# Fitting a minibinder to the helices of FliJ

A single phenylalanine sits among the tyrosines, leucines and polar side chains of a helical site on the flagellar protein FliJ, from a Methylococcaceae bacterium. A 72-residue minibinder is mutated against this target, and each variant is compared with the best design so far, the current lead. Every structure here, like every gain, loss or tie, is a computed estimate rather than a measurement.

Target sequence: MANHWSTLKNIRQSSVDAAQAACLAQQKLLADTEASIQSLDGYINDYHSELMNAEQNSARLDVIVRLREFIQQLYDMKKAQRQKSLQLQQEMHQKQQHLNTCLTELKVIEKIEEREQEALQAFRDYQEMRENEETARQVFLTHRDGG

Starting binder: PRPPPSRRRLRAFAPLYRAARRLARRIASGSGSSPRERRRARRYARAFRRLARENPPLASLFIDAAEALERA

Predicted starting complex, target first:
């Protein structure tokens, strides 16, 4: 049968599970953002090479201008993703702190439950000791009367 | 050599990213949300969702932009 400590422990465990899921979701968001930065670096390098080739081959001015504008957009996108990565890292820290709080609260409930079980067992041991002492006293008194 | 189709579409639509971000900011602030601007925002959002499908490594970037425009 569940007691109120078991019920509280289940509630705290659910909070831990939710906090862990939030951390994992945040980690995926951060990883996706970092992967996009790596892809943007690759695109920037590729299109810088394309721009150099176009300039060396005397491509039309409108082609060169559009290519420069596109490369600038890739840099702007990279800047936005770096800012997002920093925000996600700050949020990850906060979610990790929340998880640690949830784990501490669960441990407190577990420790209270452990202490109550220890106290109950100590009480049972004391009662058993008193019963054994009474039994021994009666046996002793029986032998003394007999003899 | 000719760039692959997904890179050609990126080259054609990614330059709208700066304008789309500005539009999303204006709509979020409430200072210029006309019906014409909201229709343009939805059109940009559909384009960015298409770009996200075609460019998985950049998906988070384009989905974020699309969601910002759709919330307007």
């Amino acid at each position: 049968m569940a007691n109120h400590w078991s019920t509280l422990k289940n509630i705290r465990q659910s909070s831990v599970d939710a906090a862990q899921a939030a951390c994992l979701a945040q980690q995926k968001l951060l990883a996706d953002t970092e992967a996009s930065i790596q892809s943007l670096d690759g695109y920037i390098n590729d299109y810088h090479s394309e721009l150099m080739n176009a300039e060396q081959n005397s491509a039309r001015l409108d082609v060169i201008v559009r290519l420069r504008e596109f490369i600038q957009q890739l840099y702007d996108m990279k800047k936005a993703q770096r800012q997002k990565s920093l925000q996600l890292q700050q949020e990850m820290h906060q979610k990790q702190q929340h998880l640690n709080t949830c784990l501490t609260e669960l441990k407190v409930i577990e420790k209270i439950e452990e202490r109550e079980q220890e106290a109950l067992q100590a009480f049972r041991d004391y009662q058993e000791m008193r019963e054994n002492e009474e039994t021994a006293r009666q046996v002793f008194l029986t032998h003394r009367d007999g003899g | 050599p000719r760039p692959p189709p997904s890179r050609r579409r990126l080259r054609a639509f990614a330059p709208l990213y700066r304008a789309a971000r500005r539009l999303a900011r204006r709509i979020a602030s409430g200072s210029g949300s006309s019906p014409r601007e909201r229709r343009r925002a939805r059109r940009y959002a559909r384009a960015f969702r298409r770009l996200a499908r075609e460019n998985p490594p950049l998906a988070s970037l384009f989905i974020d932009a699309a969601e910002a425009l759709e919330r307007a």

Mutations always refer to the binder, which begins without a reliably predicted position on FliJ.

## L10V

L10, in the binder's first helix, has no established partner. What does a smaller, branched side chain do?

Prediction: The variant scores below the starting design. Neither docks convincingly, so contacts cannot explain the drop.

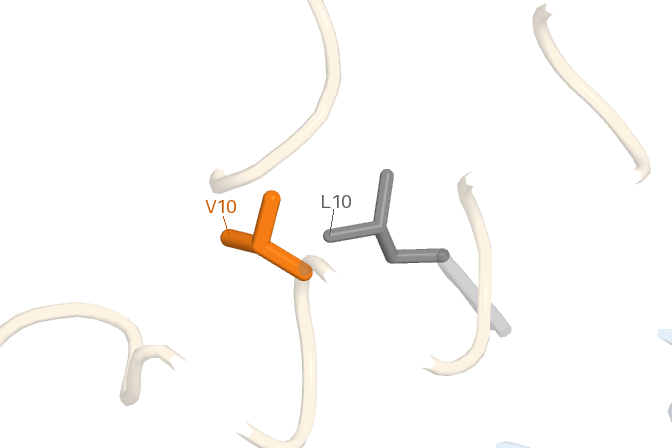
L10V with no target residue close enough to draw; close-ups show old side chains in gray, new ones in orange and target residues in blue. Here and below, any dashes link polar atoms that lie close in one sampled model; the text counts only contacts that most of the models share.

## L10G, Y17W, R21E and D64N

Three of these positions lie in the first helix and D64 in the third, all without dependable contacts. How do the mutations fare together?

Prediction: They score below the start, and placement stays uncertain. Glycine may loosen the helix, but its effect is not isolated.

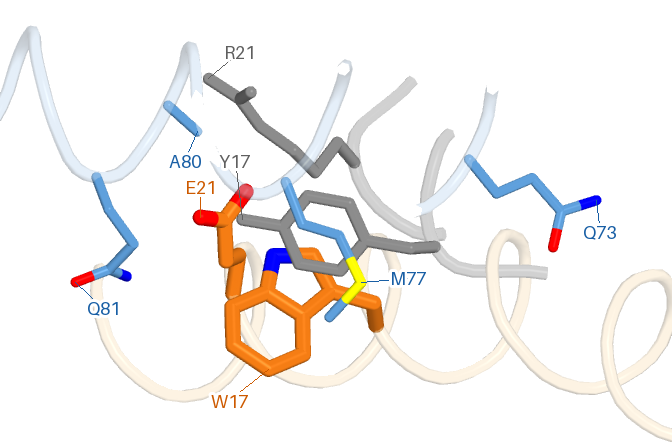
Y17W and R21E with target Q73, M77, A80 and Q81.

## Y17W and D64N

What happens with only the larger ring at 17 and the neutral amide at 64, where the original residues still lack known partners?

Prediction: The score is about level, and the binder remains unplaced. This points to L10G, R21E or both as the source of the previous loss.

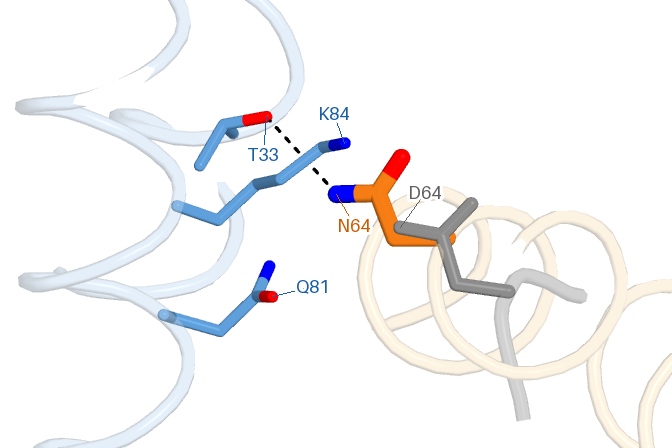
D64N with target T33, Q81 and K84.

## R18N

R18 is another first-helix residue with no assigned contact. Does a short, neutral side chain matter here?

Prediction: Little changes, and no clear binding mode emerges. The starting design remains the current lead.

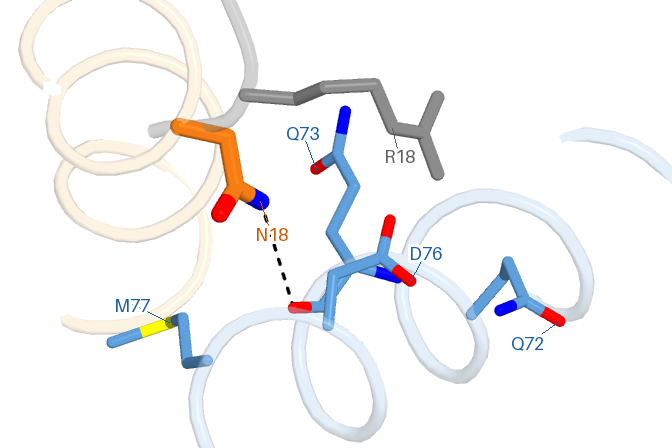
R18N with target Q72, Q73, D76 and M77.

## R18S and L61V

Neither R18 nor the third helix's L61 has a defined partner. What follows from shrinking both?

Prediction: The variant scores above the start and becomes the current lead, with a well-defined position on FliJ. S18 hydrogen-bonds to target Q73, while V61 rests against target M77 and Q81. Smaller side chains may let the helices approach, though the pair shares the credit.

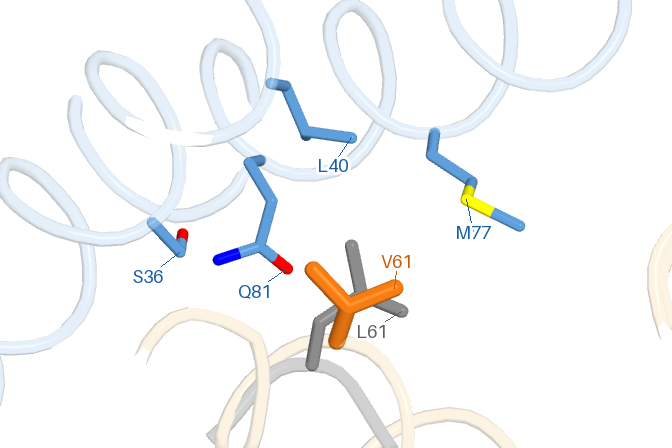
L61V with target S36, L40, M77 and Q81.

## R11M and S18R

In the first helix, R11 lies against target Y47 and forms a salt bridge with E50, while S18 bonds to Q73. What if 11 loses its charge and 18 regains one?

Prediction: It is a draw, and neither mutation is kept. M11 touches target Y47, R66, L67 and F70, and R18 meets Q73 and pairs with D76. The new contacts may simply offset the lost ones. Evidently docking does not require serine at 18.

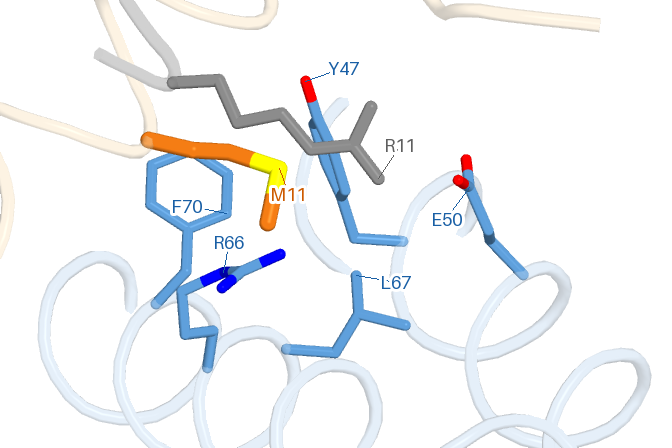
R11M with target Y47, E50, R66, L67 and F70.

## Y17Q

The binder's Y17 leans on target M77. Can glutamine stand in for the ring?

Prediction: The variant is predicted to bind more weakly and loses its defined position, so Y17 stays. A flexible, polar side chain probably covers methionine less well than an aromatic face does.

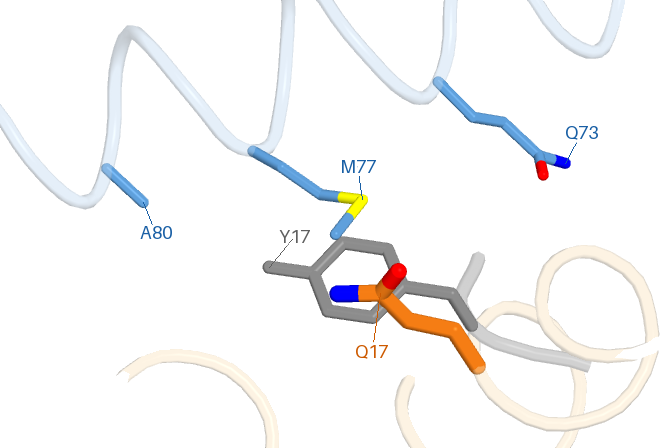
Y17Q with target Q73, M77 and A80.

## D64N

D64 lies against target K84 and forms a salt bridge with it. What does removing its charge do?

Prediction: This variant is predicted to bind more tightly and takes over as the current lead. N64 still touches K84 and hydrogen-bonds to target Q81. The binder's E67 now pairs with K84, and its S60 bonds to the backbone of target D32. An amide can donate hydrogen bonds as well as accept them, which may suit this polar patch.

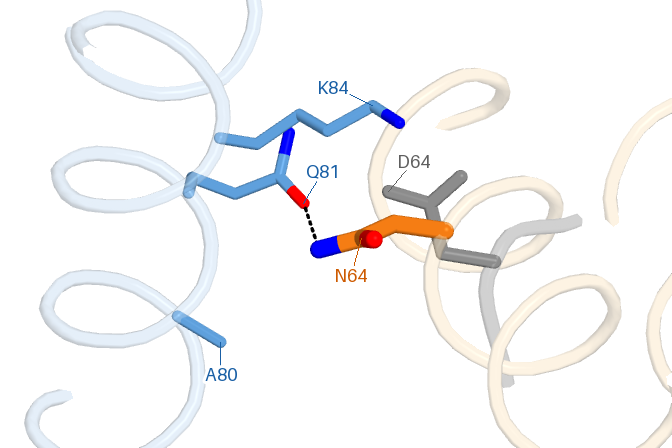
D64N with target A80, Q81 and K84.

## R7K

R7, early in the first helix, touches target Y43 and Y47, bonds to Y47 through its backbone and pairs with E50. Is lysine equivalent?

Prediction: The two score about the same, and R7 stays. K7 retains the Y47 interactions but not those with Y43 or E50, suggesting that these are dispensable here.

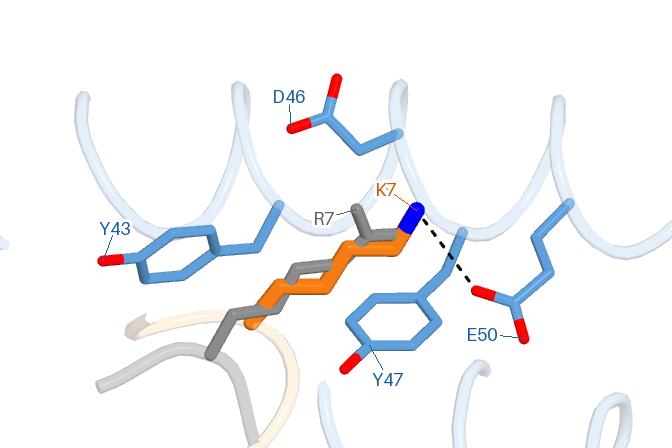
R7K with target Y43, D46, Y47 and E50.

## R11M and P57A

R11 contacts target Y47, F70 and E50, while P57, in a binder loop, only grazes target S36 and S39. What comes of methionine and alanine?

Prediction: The pair scores above the current lead and is carried forward. M11 settles against target R66 and F70, and A57 brushes S36, S39 and Y43. Methionine may suit the phenylalanine while avoiding like charges near R66. However, R11M earlier tied alongside S18R, so the loop change may matter too.

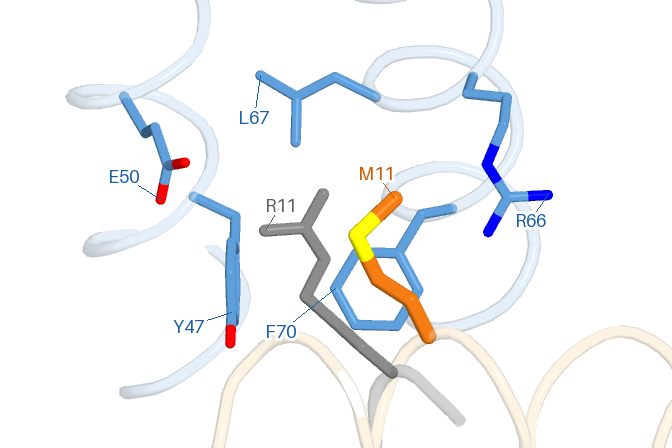
R11M with target Y47, E50, R66, L67 and F70.

## P3W and Y17F

P3, in the binder's opening loop, has no lasting contact, and Y17 rests on target M77. What results from adding a ring at 3 and removing the hydroxyl at 17?

Prediction: Binding is predicted to be weaker, and both mutations are dropped. W3 reaches target Y47, E50 and L67, F17 touches M77 and A80, and the binder's L58 meets S39. Yet binder P5 leaves target Y43, and the bridge from E67 to target K84 disappears. The new contacts may come at the cost of the overall fit.

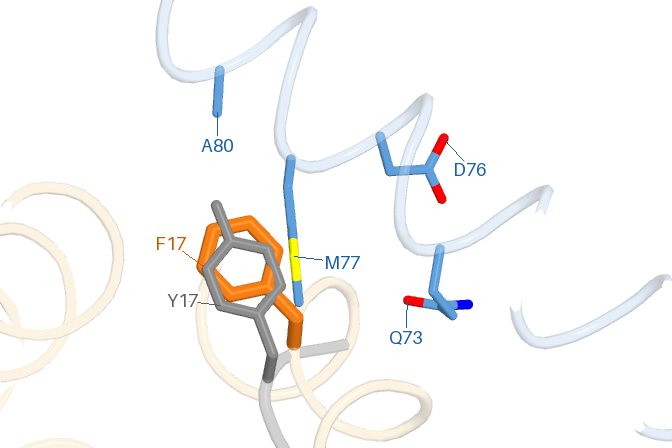
Y17F with target Q73, D76, M77 and A80.

## A14E and E67K

A14, in the first helix, sits against target F70 and Q73, and E67, in the third, pairs with target K84. How does adding one charge and reversing another play out?

Prediction: The variant scores far below the current lead, with no dependable docking. Glutamate could crowd F70 and bury a charge, while lysine could repel K84. Either might account for the loss.

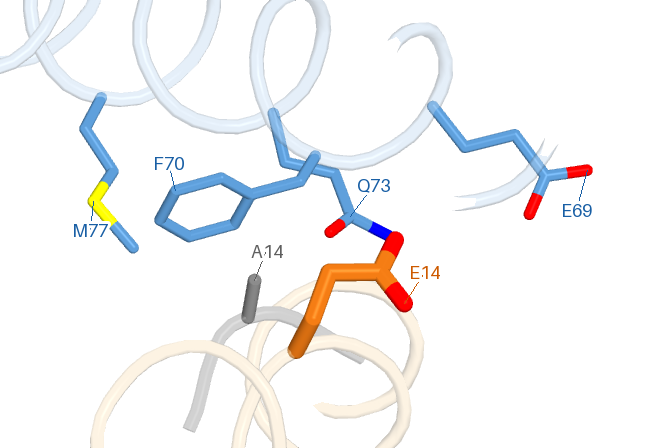
A14E, overlaid on the earlier design's pose, with target E69, F70, Q73 and M77.

## P15R

P15, within the first helix, makes only glancing contact with target Q73. Does arginine make a difference?

Prediction: Tighter binding is predicted, and R15 joins the current lead. It too only skims Q73, so contacts do not explain the gain. Replacing proline, which lacks a backbone NH, may steady the helix.

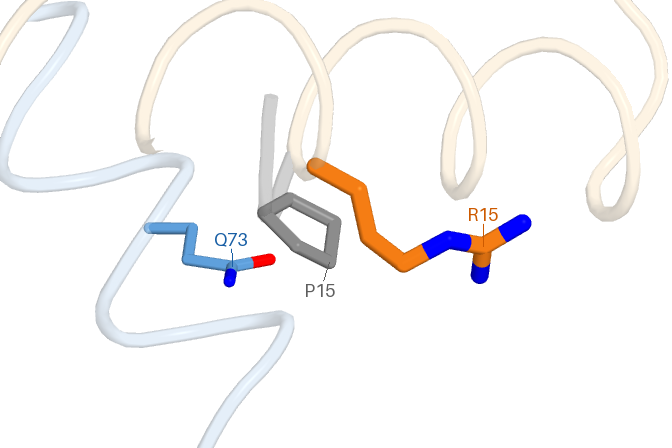
P15R with target Q73.

## R7F

R7 now touches target Y47 and pairs with E50. How does an aromatic ring compare?

Prediction: The variant scores below the current lead and is set aside. F7 contacts target Y47, L67 and F70, but the salt bridge is gone and binder L10 loses target L74. Since lysine tied without that bridge, the rigid ring disturbing nearby packing is a plausible cause.

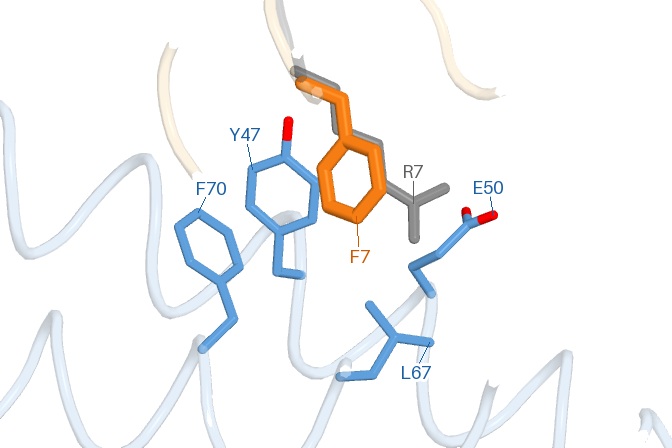
R7F with target Y47, E50, L67 and F70.

## R7Y and V61Q

R7 has the same partners, and V61 lies against target Q81. What happens with tyrosine and glutamine?

Prediction: Predicted binding is far weaker, and the binder's position becomes uncertain. Tyrosine may share phenylalanine's difficulty, and glutamine may be too long or polar for valine's place. The two effects cannot be separated.

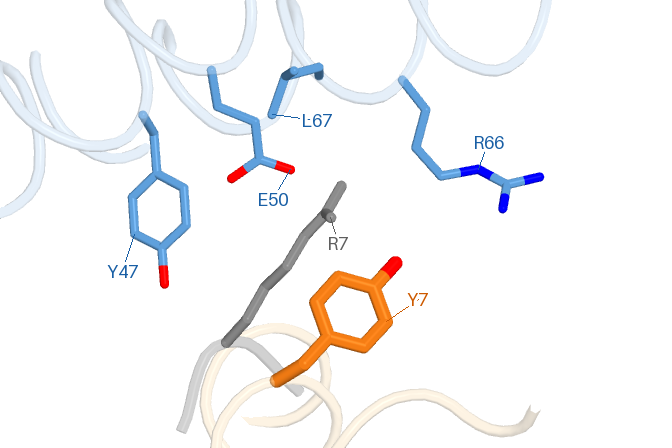
R7Y, overlaid on the earlier design's pose, with target Y47, E50, R66 and L67.

## R7K, Y17W, G32A and A72V

R7 contacts target Y47 and E50, Y17 contacts target M77, and the binder's loop residues G32 and A72 have no steady partners. What is the combined effect?

Prediction: The variant scores above the current lead, and all four mutations are kept. K7 holds both Y47 and E50 this time, W17 spreads across target D76, M77 and A80, and A32 and V72 stay off the interface. The broader ring is a plausible contributor, although it is not isolated and brought no gain alongside D64N in the undocked starting design.

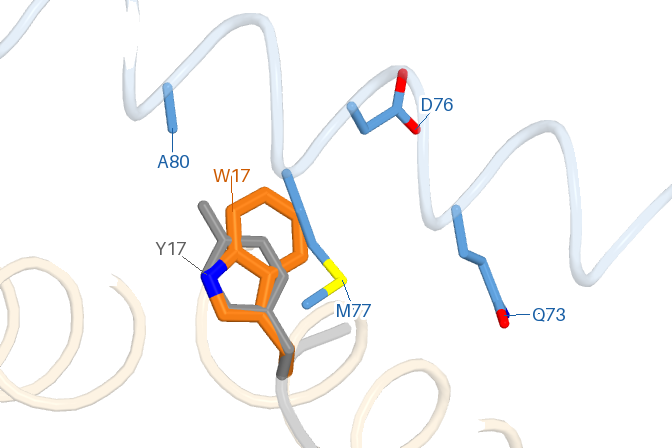
Y17W with target Q73, D76, M77 and A80.

## A24V and A28R

These first-helix alanines make no persistent contact with FliJ. Do larger side chains change anything?

Prediction: The score holds roughly steady, so the alanines remain. Neither replacement engages the target, which probably explains the tie.

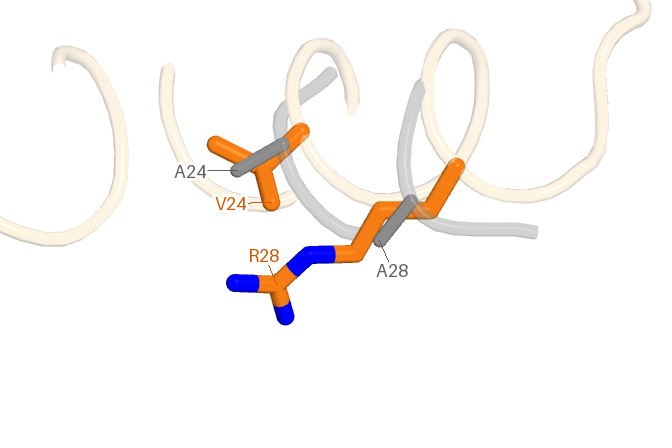
A24V and A28R, with no target residue close enough to draw.

## L10W, A14N, R15L and L58F

L10 nestles against target Y43, F70 and L74, and A14 against F70 and Q73. R15 grazes Q73, and the loop residue L58 touches Y43. How does this set of replacements fare?

Prediction: It scores far below the current lead and no longer docks reliably. Enlarging 10, 14 and 58 together probably overfills a close-fitting surface, though no single mutation can be blamed.

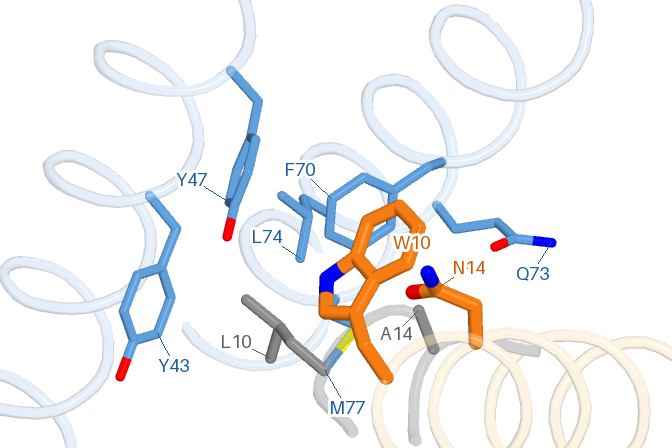
L10W and A14N, overlaid on the earlier design's pose, with target Y43, Y47, F70, Q73, L74 and M77.

## The resulting design

The best design overall is the variant that added R7K, Y17W, G32A and A72V, on top of R18S, L61V, D64N, R11M, P57A and P15R. It scores far above the start and has a confidently predicted interface.

Final binder: PRPPPSKRRLMAFARLWSAARRLARRIASGSASSPRERRRARRYARAFRRLARENPALASVFINAAEALERV

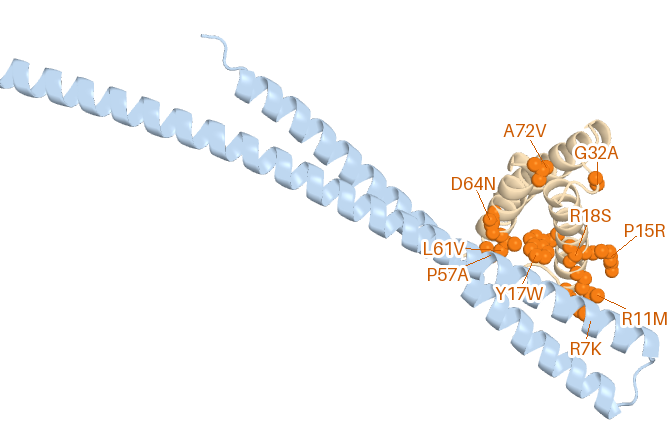
The final complex, with the target in pale blue, the binder in pale orange and side chains that differ from the start as orange spheres.

## What FliJ wants from a binder

The predictions favor a closely fitted nonpolar center around target F70, supplied by the binder's L10, M11 and small A14. Binder P5, L10 and L58 cover target Y43. On one side, position 7 suits a flexible lysine or arginine beside target Y47 and E50. On the other, position 17 suits an aromatic ring over target M77, with tryptophan in the best design and serine next to it at 18 meeting target Q73.

Along the third helix, the models favor compact V61 against target Q81 and a polar network around it. Binder S60 bonds to target D32, S36 and Q81, neutral N64 bonds to the A80 backbone and Q81, and acidic E67 pairs with K84.

The predictions argue against proline at 15, a ring at 7 and glutamine at 17. Less certainly, because these mutations came in groups, they disfavor bulk at 10, 14 and 58, glutamine at 61 and a positive charge facing target K84.